# Fitting a nanobody to a stress-response A/B barrel protein

The site on this stress-response A/B barrel domain-containing protein, from Gammaproteobacteria incertae sedis, poses a mixed chemical problem. A helical stretch runs through a loop into a β-strand, placing prolines and exposed backbone among charged side chains. A binder must cover the nonpolar parts while compensating any polar group it takes away from water. All structures and binding outcomes here come from computation, and none has been measured.

Target sequence: MIRHIVMWGLKGDGTEGSPEQSAREMKRQLEQLPGRIPEILELKVGIADPDSESNVDIVLETSFDDWAALERYQEHPAHQEVAEYVKKVRVSRHVIDYVS

Starting nanobody: QVQLVESGGGLVQAGGSLRLSCAASGRSISDDTMGWFRQAPGKEREFVAAILPDGDTTYYADSVKGRFTISRDNAKNTVYLQMNSLKPEDTAVYYCAAIVLSYSGGTIRATTYWGQGTQVTVSS

Co-folded model of the target and the binder:
């Protein structure tokens, strides 16, 4: 099983959105992916507590059967739609992929 | 939980059409995303099409876009794949899939249920 964990720092959407508002919208979009992308075995989205020592704003935790499943997930049209939104609002991206 | 049974496969000449059906039982599929996958001998199983519970949102692999149409009839608990302009490279076992979501502690888990498959063979 492959764990795919991604953390982002956010800047908002460049209009009226704060980083907090962008995190909520991003969480909403990410949480729709398991119903659209069968490769996703588990998905959890966490938004950093504003009072914590967090230096990123949002985390995605996902699981996949194998490396090929992770690749198909990343190429899926539904993932690409979410990735387009993420590019508008992120300032940083950190990823760890590991076998569990 | 859900049992899926595909039908409608067979032998067809290139350029022909087939309609696959997937009858679900044991659970209503009205809230599930449904899909079709295929696997040719010696190849990995590949995505073909998916349809969301709303019945209007669909996704297709590039190789079948414009030729294949997925649809669902929730009253009959059934999903269809209309395959037109068939090519020899469409030859495969076709599998129906149901993506069933569960929610616990902020985690969304997906269980995919598979049918046994139906053979589609396209001859030149």
């Amino acid at each position: 099983m492959i764990r795919h964990i991604v953390m982002w720092g956010l800047k908002g959407d460049g209009t009226e959105g704060s980083p907090e508002q962008s995190a909520r919208e991003m969480k909403r979009q990410l949480e729709q992916l398991p119903g659209r992308i069968p490769e996703i075995l588990e998905l959890k989205v966490g938004i950093a507590d504003p009072d914590s020592e967090s230096n990123v704003d949002i985390v995605l935790e996902t699981s996949f059967d194998d490396w090929a499943a992770l690749e198909r997930y990343q190429e899926h049209p539904a993932h690409q739609e979410v990735a387009e939104y993420v590019k508008k609002v992120r300032v940083s991206r950190h990823v760890i992929d590991y076998v569990s | 939980q859900v049992q899926l049974v595909e039908s409608g496969g067979g032998l067809v000449q290139a350029g022909g059409s087939l309609r696959l059906s997937c009858a679900a039982s044991g659970r209503s599929i009205s809230d599930d995303t449904m899909g079709w996958f295929r696997q040719a001998p010696g190849k990995e199983r590949e995505f073909v099409a998916a349809i969301l519970p709303d019945g209007d949102t669909t996704y297709y692999a590039d190789s079948v876009k414009g030729r294949f149409t997925i649809s669902r009839d929730n009253a009959k608990n059934t999903v269809y794949l209309q395959m037109n302009s068939l090519k020899p490279e469409d030859t495969a076992v076709y599998y129906c899939a149901a993506i069933v979501l569960s929610y616990s502690g902020g985690t969304i888990r997906a269980t995919t249920y598979w049918g046994q498959g139906t053979q589609v063979t396209v001859s030149s």

Residues are numbered sequentially along each chain, without an antibody numbering scheme. At the start, the nanobody's CDR3 pairs backbone to backbone with the target's strand at Leu41 and Leu43, and also covers target Pro34, Gly35 and Pro38. Each round makes replacements in the nanobody and compares the result with the incumbent, the best design so far.

## Round 1: Ile99Ser and Arg109Lys

In CDR3, Ile99 rests against the target's Pro38, while Arg109 lies along target Glu42 and forms a salt bridge with it. The variant comes out behind in the prediction and has no reliable placement on the target. Serine offers the proline little nonpolar surface, and lysine keeps the charge but lacks arginine's broad hydrogen-bonding head, so either could be responsible. The starting design stays.

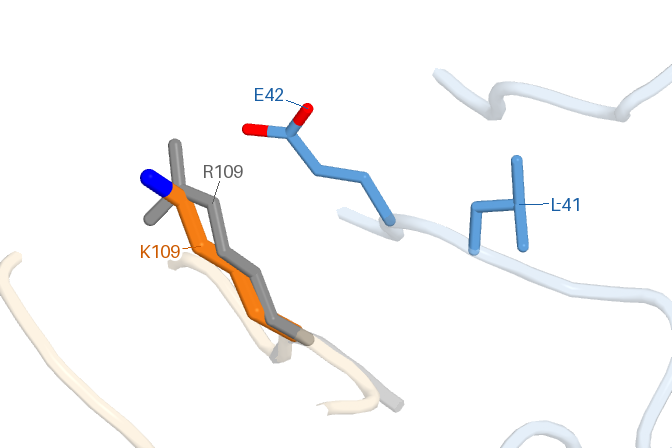
Arg109Lys beside target Leu41 and Glu42, with the old side chain gray, the new one orange and target residues blue. In every panel, a dashed line is a polar contact in that particular model; the discussion ignores those that don't recur across predictions.

## Round 2: Gly105Glu and Thr107Glu

The backbone of CDR3's Gly105 hydrogen-bonds to target Lys44, and Thr107 brushes the strand from Glu42 to Lys44. The pair gives a large predicted loss and is dropped. No convincing bound arrangement emerges. Added negative charge near the target's Glu42 may be unwelcome, and losing glycine may restrict the loop.

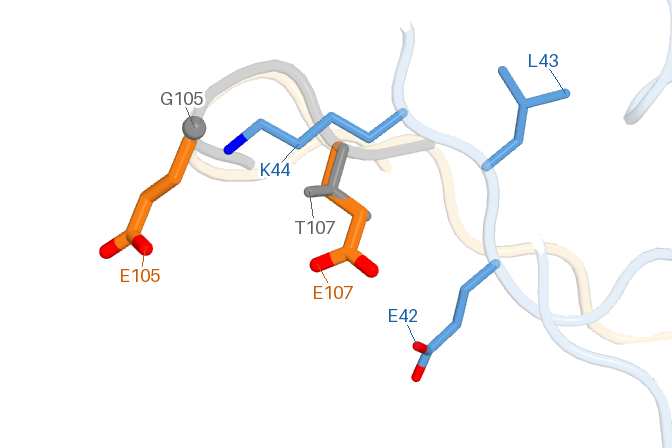
Gly105Glu and Thr107Glu with target Glu42, Leu43 and Lys44.

## Round 3: Tyr59Glu and Arg109Val

Tyr59, in CDR2, lies against the target's His76, Pro77 and Ala78, and Arg109 pairs with target Glu42. This variant is predicted to bind far worse, so the incumbent stands. Its position on the target is uncertain. Giving up aromatic packing and a salt bridge together, while making the binder more negative near target glutamates, is a plausible cause.

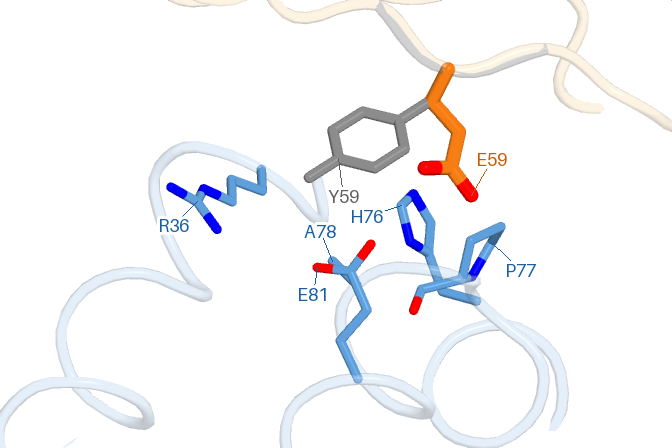
Tyr59Glu laid onto the earlier design's pose, near target Arg36, His76, Pro77, Ala78 and Glu81.

## Round 4: Ile99Phe and Leu101His

These CDR3 aliphatic residues cover the target's prolines, Ile99 at Pro38 and Leu101 at Pro34 and neighbouring Gly35. Replacing both is predicted to diminish binding sharply, and neither change is kept. The complex is too uncertain to read contacts from, but rigid rings may fit this surface poorly, and histidine adds polarity to a nonpolar contact.

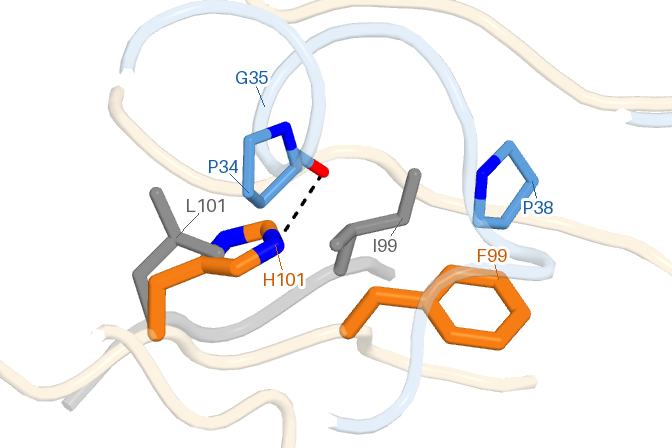
Ile99Phe and Leu101His with target Pro34, Gly35 and Pro38.

## Round 5: Leu101Gln and Ile108Trp

Leu101 covers target Pro34 and Gly35. Ile108, also in CDR3, sits against target Glu31 and Pro34 and pairs its backbone with Leu43. The result is a poorer predicted binder, which is set aside. It finds no dependable pose, perhaps because glutamine is too polar for the proline or because tryptophan crowds the strand pairing.

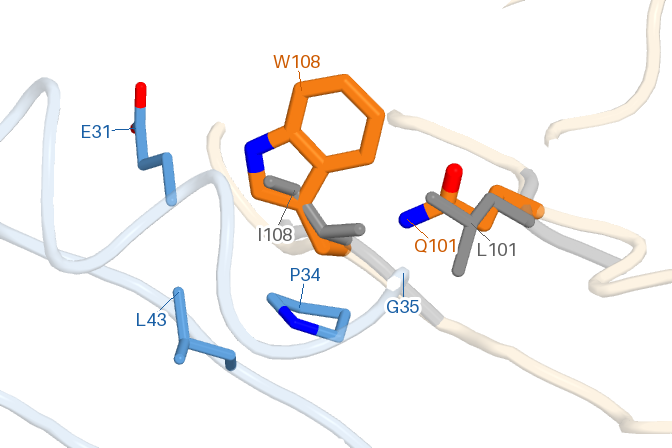
Leu101Gln and Ile108Trp with target Glu31, Pro34, Gly35 and Leu43.

## Round 6: Gly105Glu and Arg109Met

Gly105 supplies the backbone hydrogen bond to target Lys44, and Arg109 the salt bridge to Glu42. The combination is a predicted loss, leaving the starting design in place.

Here the modelled complex can be read. Glu105 only grazes Lys44, and Met109 lies against Glu42 with no charge to pair with it. The binder's framework Phe47 gains contact with target Pro77, and its Ile99 with target Gly35 and Arg36. The extra packing apparently fails to repay the lost polar interactions.

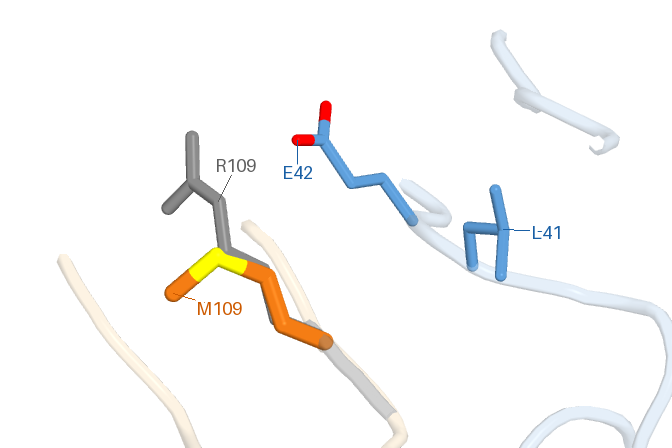
Arg109Met beside target Leu41 and Glu42.

## Round 7: Ile99Arg and Thr112Tyr

Both CDR3 positions face the target's Pro38, Ile99 resting on it and Thr112 just reaching it. The variant comes out far ahead in the prediction and becomes the incumbent.

Arg99 still lies against Pro38, but now also hydrogen-bonds to the target backbone at Pro34, Pro38 and Ile40. Tyr112 remains at the margin. Elsewhere, binder Tyr59 trades packing on target His76 for a hydrogen bond to it and gains contact with Pro38, while binder Thr33 loses its bond to the backbone of target Gly35.

Arginine suits such a turn, since its hydrocarbon stem can cover a proline while its guanidinium donates hydrogen bonds to backbone carbonyls. That is the likeliest explanation, although the tyrosine's share cannot be separated.

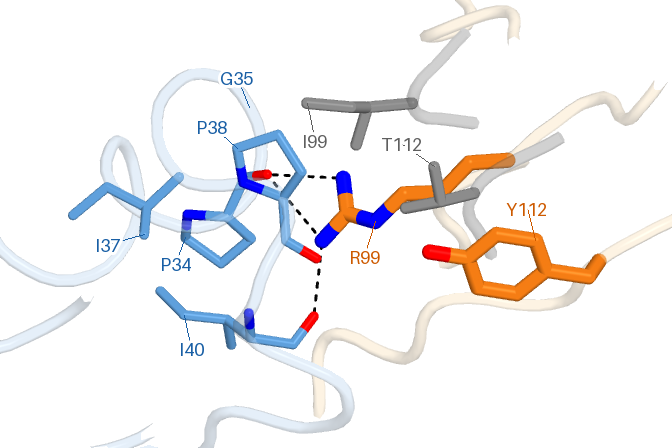
Ile99Arg and Thr112Tyr with target Pro34, Gly35, Ile37, Pro38 and Ile40.

## Round 8: Leu52Ile and Tyr103Arg

Leu52 of CDR2 contacts the target's Arg36 and Pro38, while Tyr103 of CDR3 makes only glancing contact with Glu31. Predicted binding is essentially unchanged, and the incumbent is retained. Ile52 keeps Pro38 but loses Arg36, and Arg103 forms a salt bridge with Glu31. The effects may cancel, or both may be small.

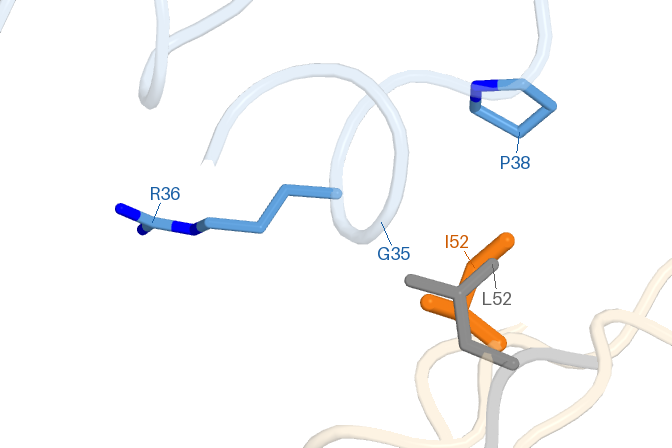
Leu52Ile with target Gly35, Arg36 and Pro38.

## Round 9: Tyr59Lys and Tyr103Arg

Tyr59 now rests on target Pro38 and hydrogen-bonds to His76, and Tyr103 skims Glu31. This pairing is predicted to boost binding, and both replacements are carried forward.

Arg103 again bridges to Glu31, whereas Lys59 only lightly touches target Glu39 and His76. The added positive charge probably suits these glutamates. Because the previous round also had Arg103, the difference lies in introducing Lys59, retaining Leu52, or both.

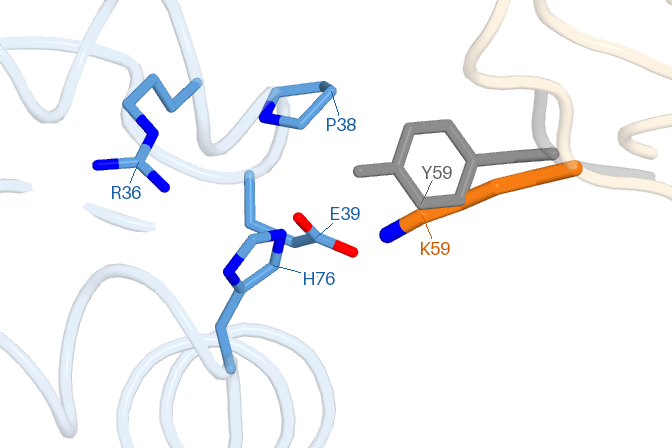
Tyr59Lys near target Arg36, Pro38, Glu39 and His76.

## Round 10: Arg109Thr and Tyr112Asn

Arg109 holds its salt bridge to target Glu42, and Tyr112 lies at the fringe of Pro38 and Leu41. A large predicted loss follows, and the pair is discarded. No trustworthy pose remains. Threonine cannot reproduce the charge pairing, which fits the earlier losses involving position 109, though removing the tyrosine may also matter.

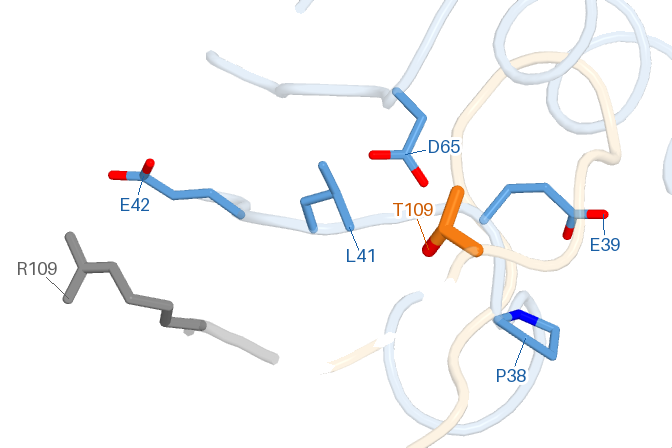
Arg109Thr laid onto the earlier design's pose, near target Pro38, Glu39, Leu41, Glu42 and Asp65.

## Round 11: Pro53Glu and Tyr112Ala

Pro53, in CDR2, is only just in contact with target Gly35, as Tyr112 is with Pro38 and Leu41. The variant falls far behind in the prediction and is not kept. Its binding mode is unresolved, and such light contacts do not explain the result. Either residue might help hold the nanobody's own loops in shape.

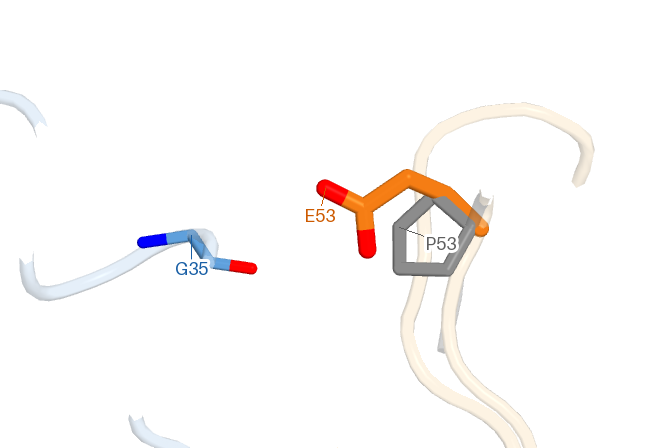
Pro53Glu laid onto the earlier design's pose, beside target Gly35.

## Round 12: Arg99Leu and Gly106Arg

In the incumbent, Arg99 covers target Pro38 and hydrogen-bonds to the backbone of Pro34, Ile37, Pro38 and Ile40. Gly106 of CDR3 passes close to target Glu31 and the strand from Leu43 to Val45. This is a much poorer predicted binder, so the incumbent holds. The variant cannot be placed with confidence. Leucine's side chain cannot make those hydrogen bonds, and arginine may not fit where glycine sat.

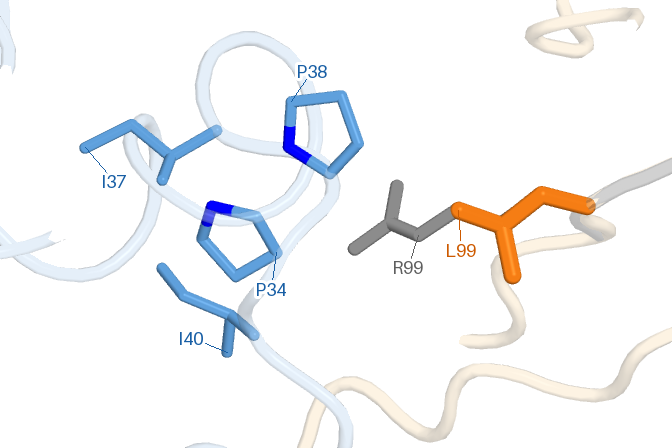
Arg99Leu laid onto the earlier design's pose, with target Pro34, Ile37, Pro38 and Ile40.

## Round 13: Thr107Val and Ala110Trp

Along CDR3, Thr107 leans on target Glu42, and Ala110 both contacts Leu41 and pairs with its backbone. The replacements are predicted to diminish binding greatly and are dropped. There is no well-defined complex. Valine is close to threonine in shape, so suspicion falls mainly on tryptophan forcing the paired backbones apart, though the lost hydroxyl could contribute.

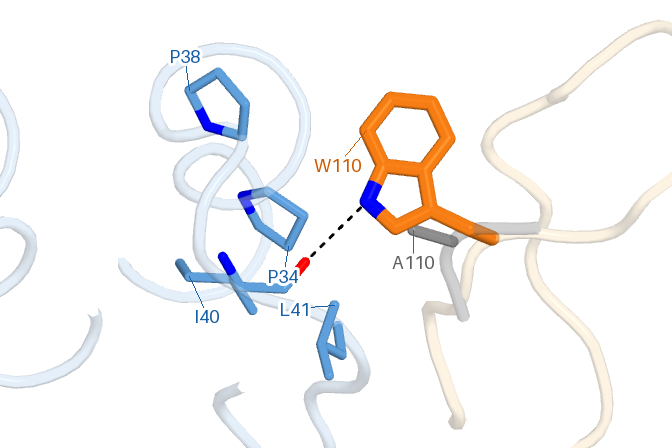
Ala110Trp with target Pro34, Pro38, Ile40 and Leu41.

## Round 14: Pro53Leu and Leu101Gln

Pro53 sits at the edge of target Gly35, and Leu101 covers Pro34. The prediction puts this variant well behind the incumbent, which stays. Again the pose is uncertain. A polar residue at 101 has accompanied a loss each time, suggesting that Pro34 prefers a nonpolar partner, but removing the binder's proline could also loosen CDR2.

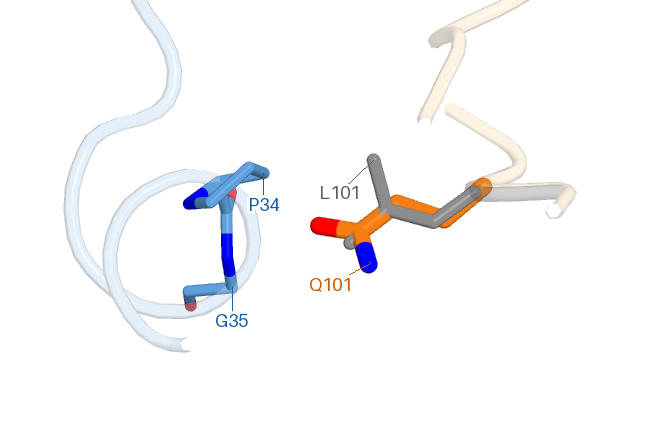
Leu101Gln with target Pro34 and Gly35.

## Round 15: Arg99Ile and Tyr112Ile

Arg99 engages the target backbone between Pro34 and Ile40, while Tyr112 brushes Pro38 and Leu41. With isoleucine at both positions, the nanobody is predicted to bind much worse, and the variant is set aside.

Ile99 merely grazes target Gly35 and Pro38, and Ile112 makes no lasting contact. The binder's Gly105 regains its bond to target Lys44, but its Thr107 and Ala110 lose their packing against Glu42 and Leu41. This suggests that Arg99, perhaps helped by Tyr112, seats the rest of CDR3.

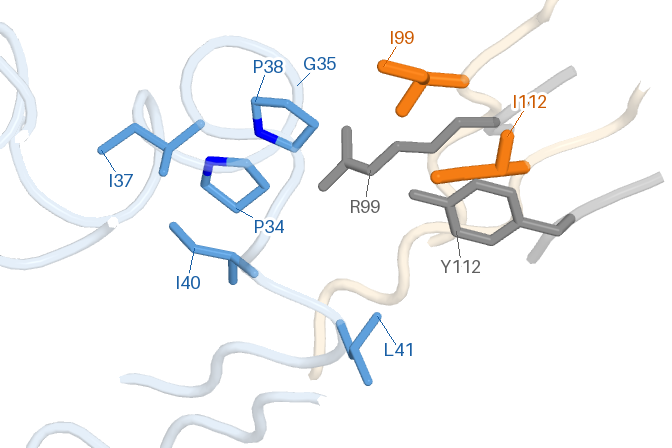
Arg99Ile and Tyr112Ile with target Pro34, Gly35, Ile37, Pro38, Ile40 and Leu41.

## Round 16: Arg103His and Ala110Tyr

Arg103 forms the salt bridge to target Glu31, and Ala110 sits tight against Leu41, backbone to backbone. The outcome is a large predicted loss, and neither replacement is adopted. No credible pose is found. Histidine is shorter and mostly neutral, making it a poor partner for the glutamate, and a bulky ring at 110 may again obstruct strand pairing.

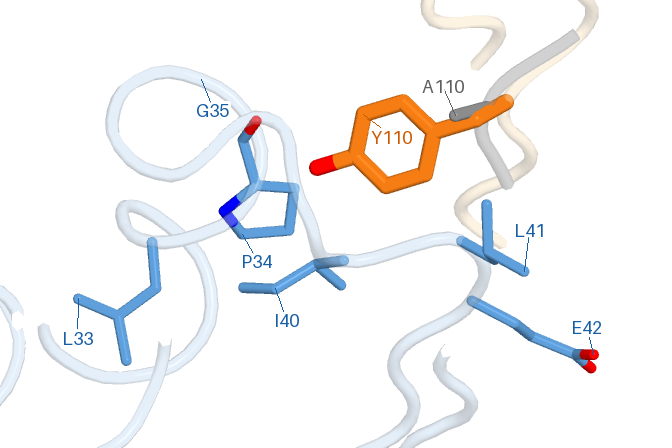
Ala110Tyr laid onto the earlier design's pose, with target Leu33, Pro34, Gly35, Ile40, Leu41 and Glu42.

## The resulting design

The best design is the one from round 9, carrying Tyr59Lys, Ile99Arg, Tyr103Arg and Thr112Tyr. It is predicted to bind far better than the starting nanobody, and its interface is modelled with confidence.

Final sequence: QVQLVESGGGLVQAGGSLRLSCAASGRSISDDTMGWFRQAPGKEREFVAAILPDGDTTKYADSVKGRFTISRDNAKNTVYLQMNSLKPEDTAVYYCAARVLSRSGGTIRATYYWGQGTQVTVSS

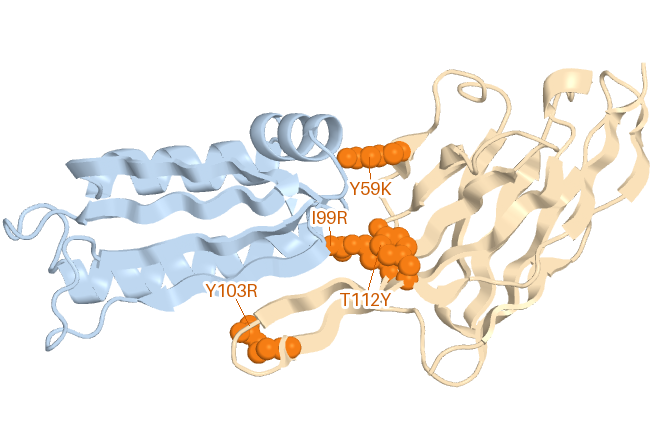
The whole final complex, with the target pale blue, the binder pale orange and the side chains that differ from the start as orange spheres.

## What this target wants from a binder

The predictions favor a CDR3 that satisfies the target's exposed backbone. Arginine at binder position 99 reaches the turn from Pro34 to Ile40 while covering Pro38, and binder positions 108 and 110 pair with the strand at Leu43 and Leu41. Aliphatic Leu101 and Ile108 cover the target's Pro34, and alanine appears to be the size that suits position 110.

Around this core, the modelled interface favors positive charge, with binder Arg103 facing target Glu31, Arg109 facing Glu42, and Lys59 loosely near Glu39. The binder's Thr107 and Leu52 add packing against target Glu42 and Arg36, respectively. Its Pro53 and Tyr112 seem worth keeping, although their contacts do not show why.

The predictions argue against bulky aromatics at 108 or 110, polar residues at 101, added glutamates, and giving up arginine at 99 or 109. Since every replacement was tested alongside another, these preferences are inferences from recurring patterns.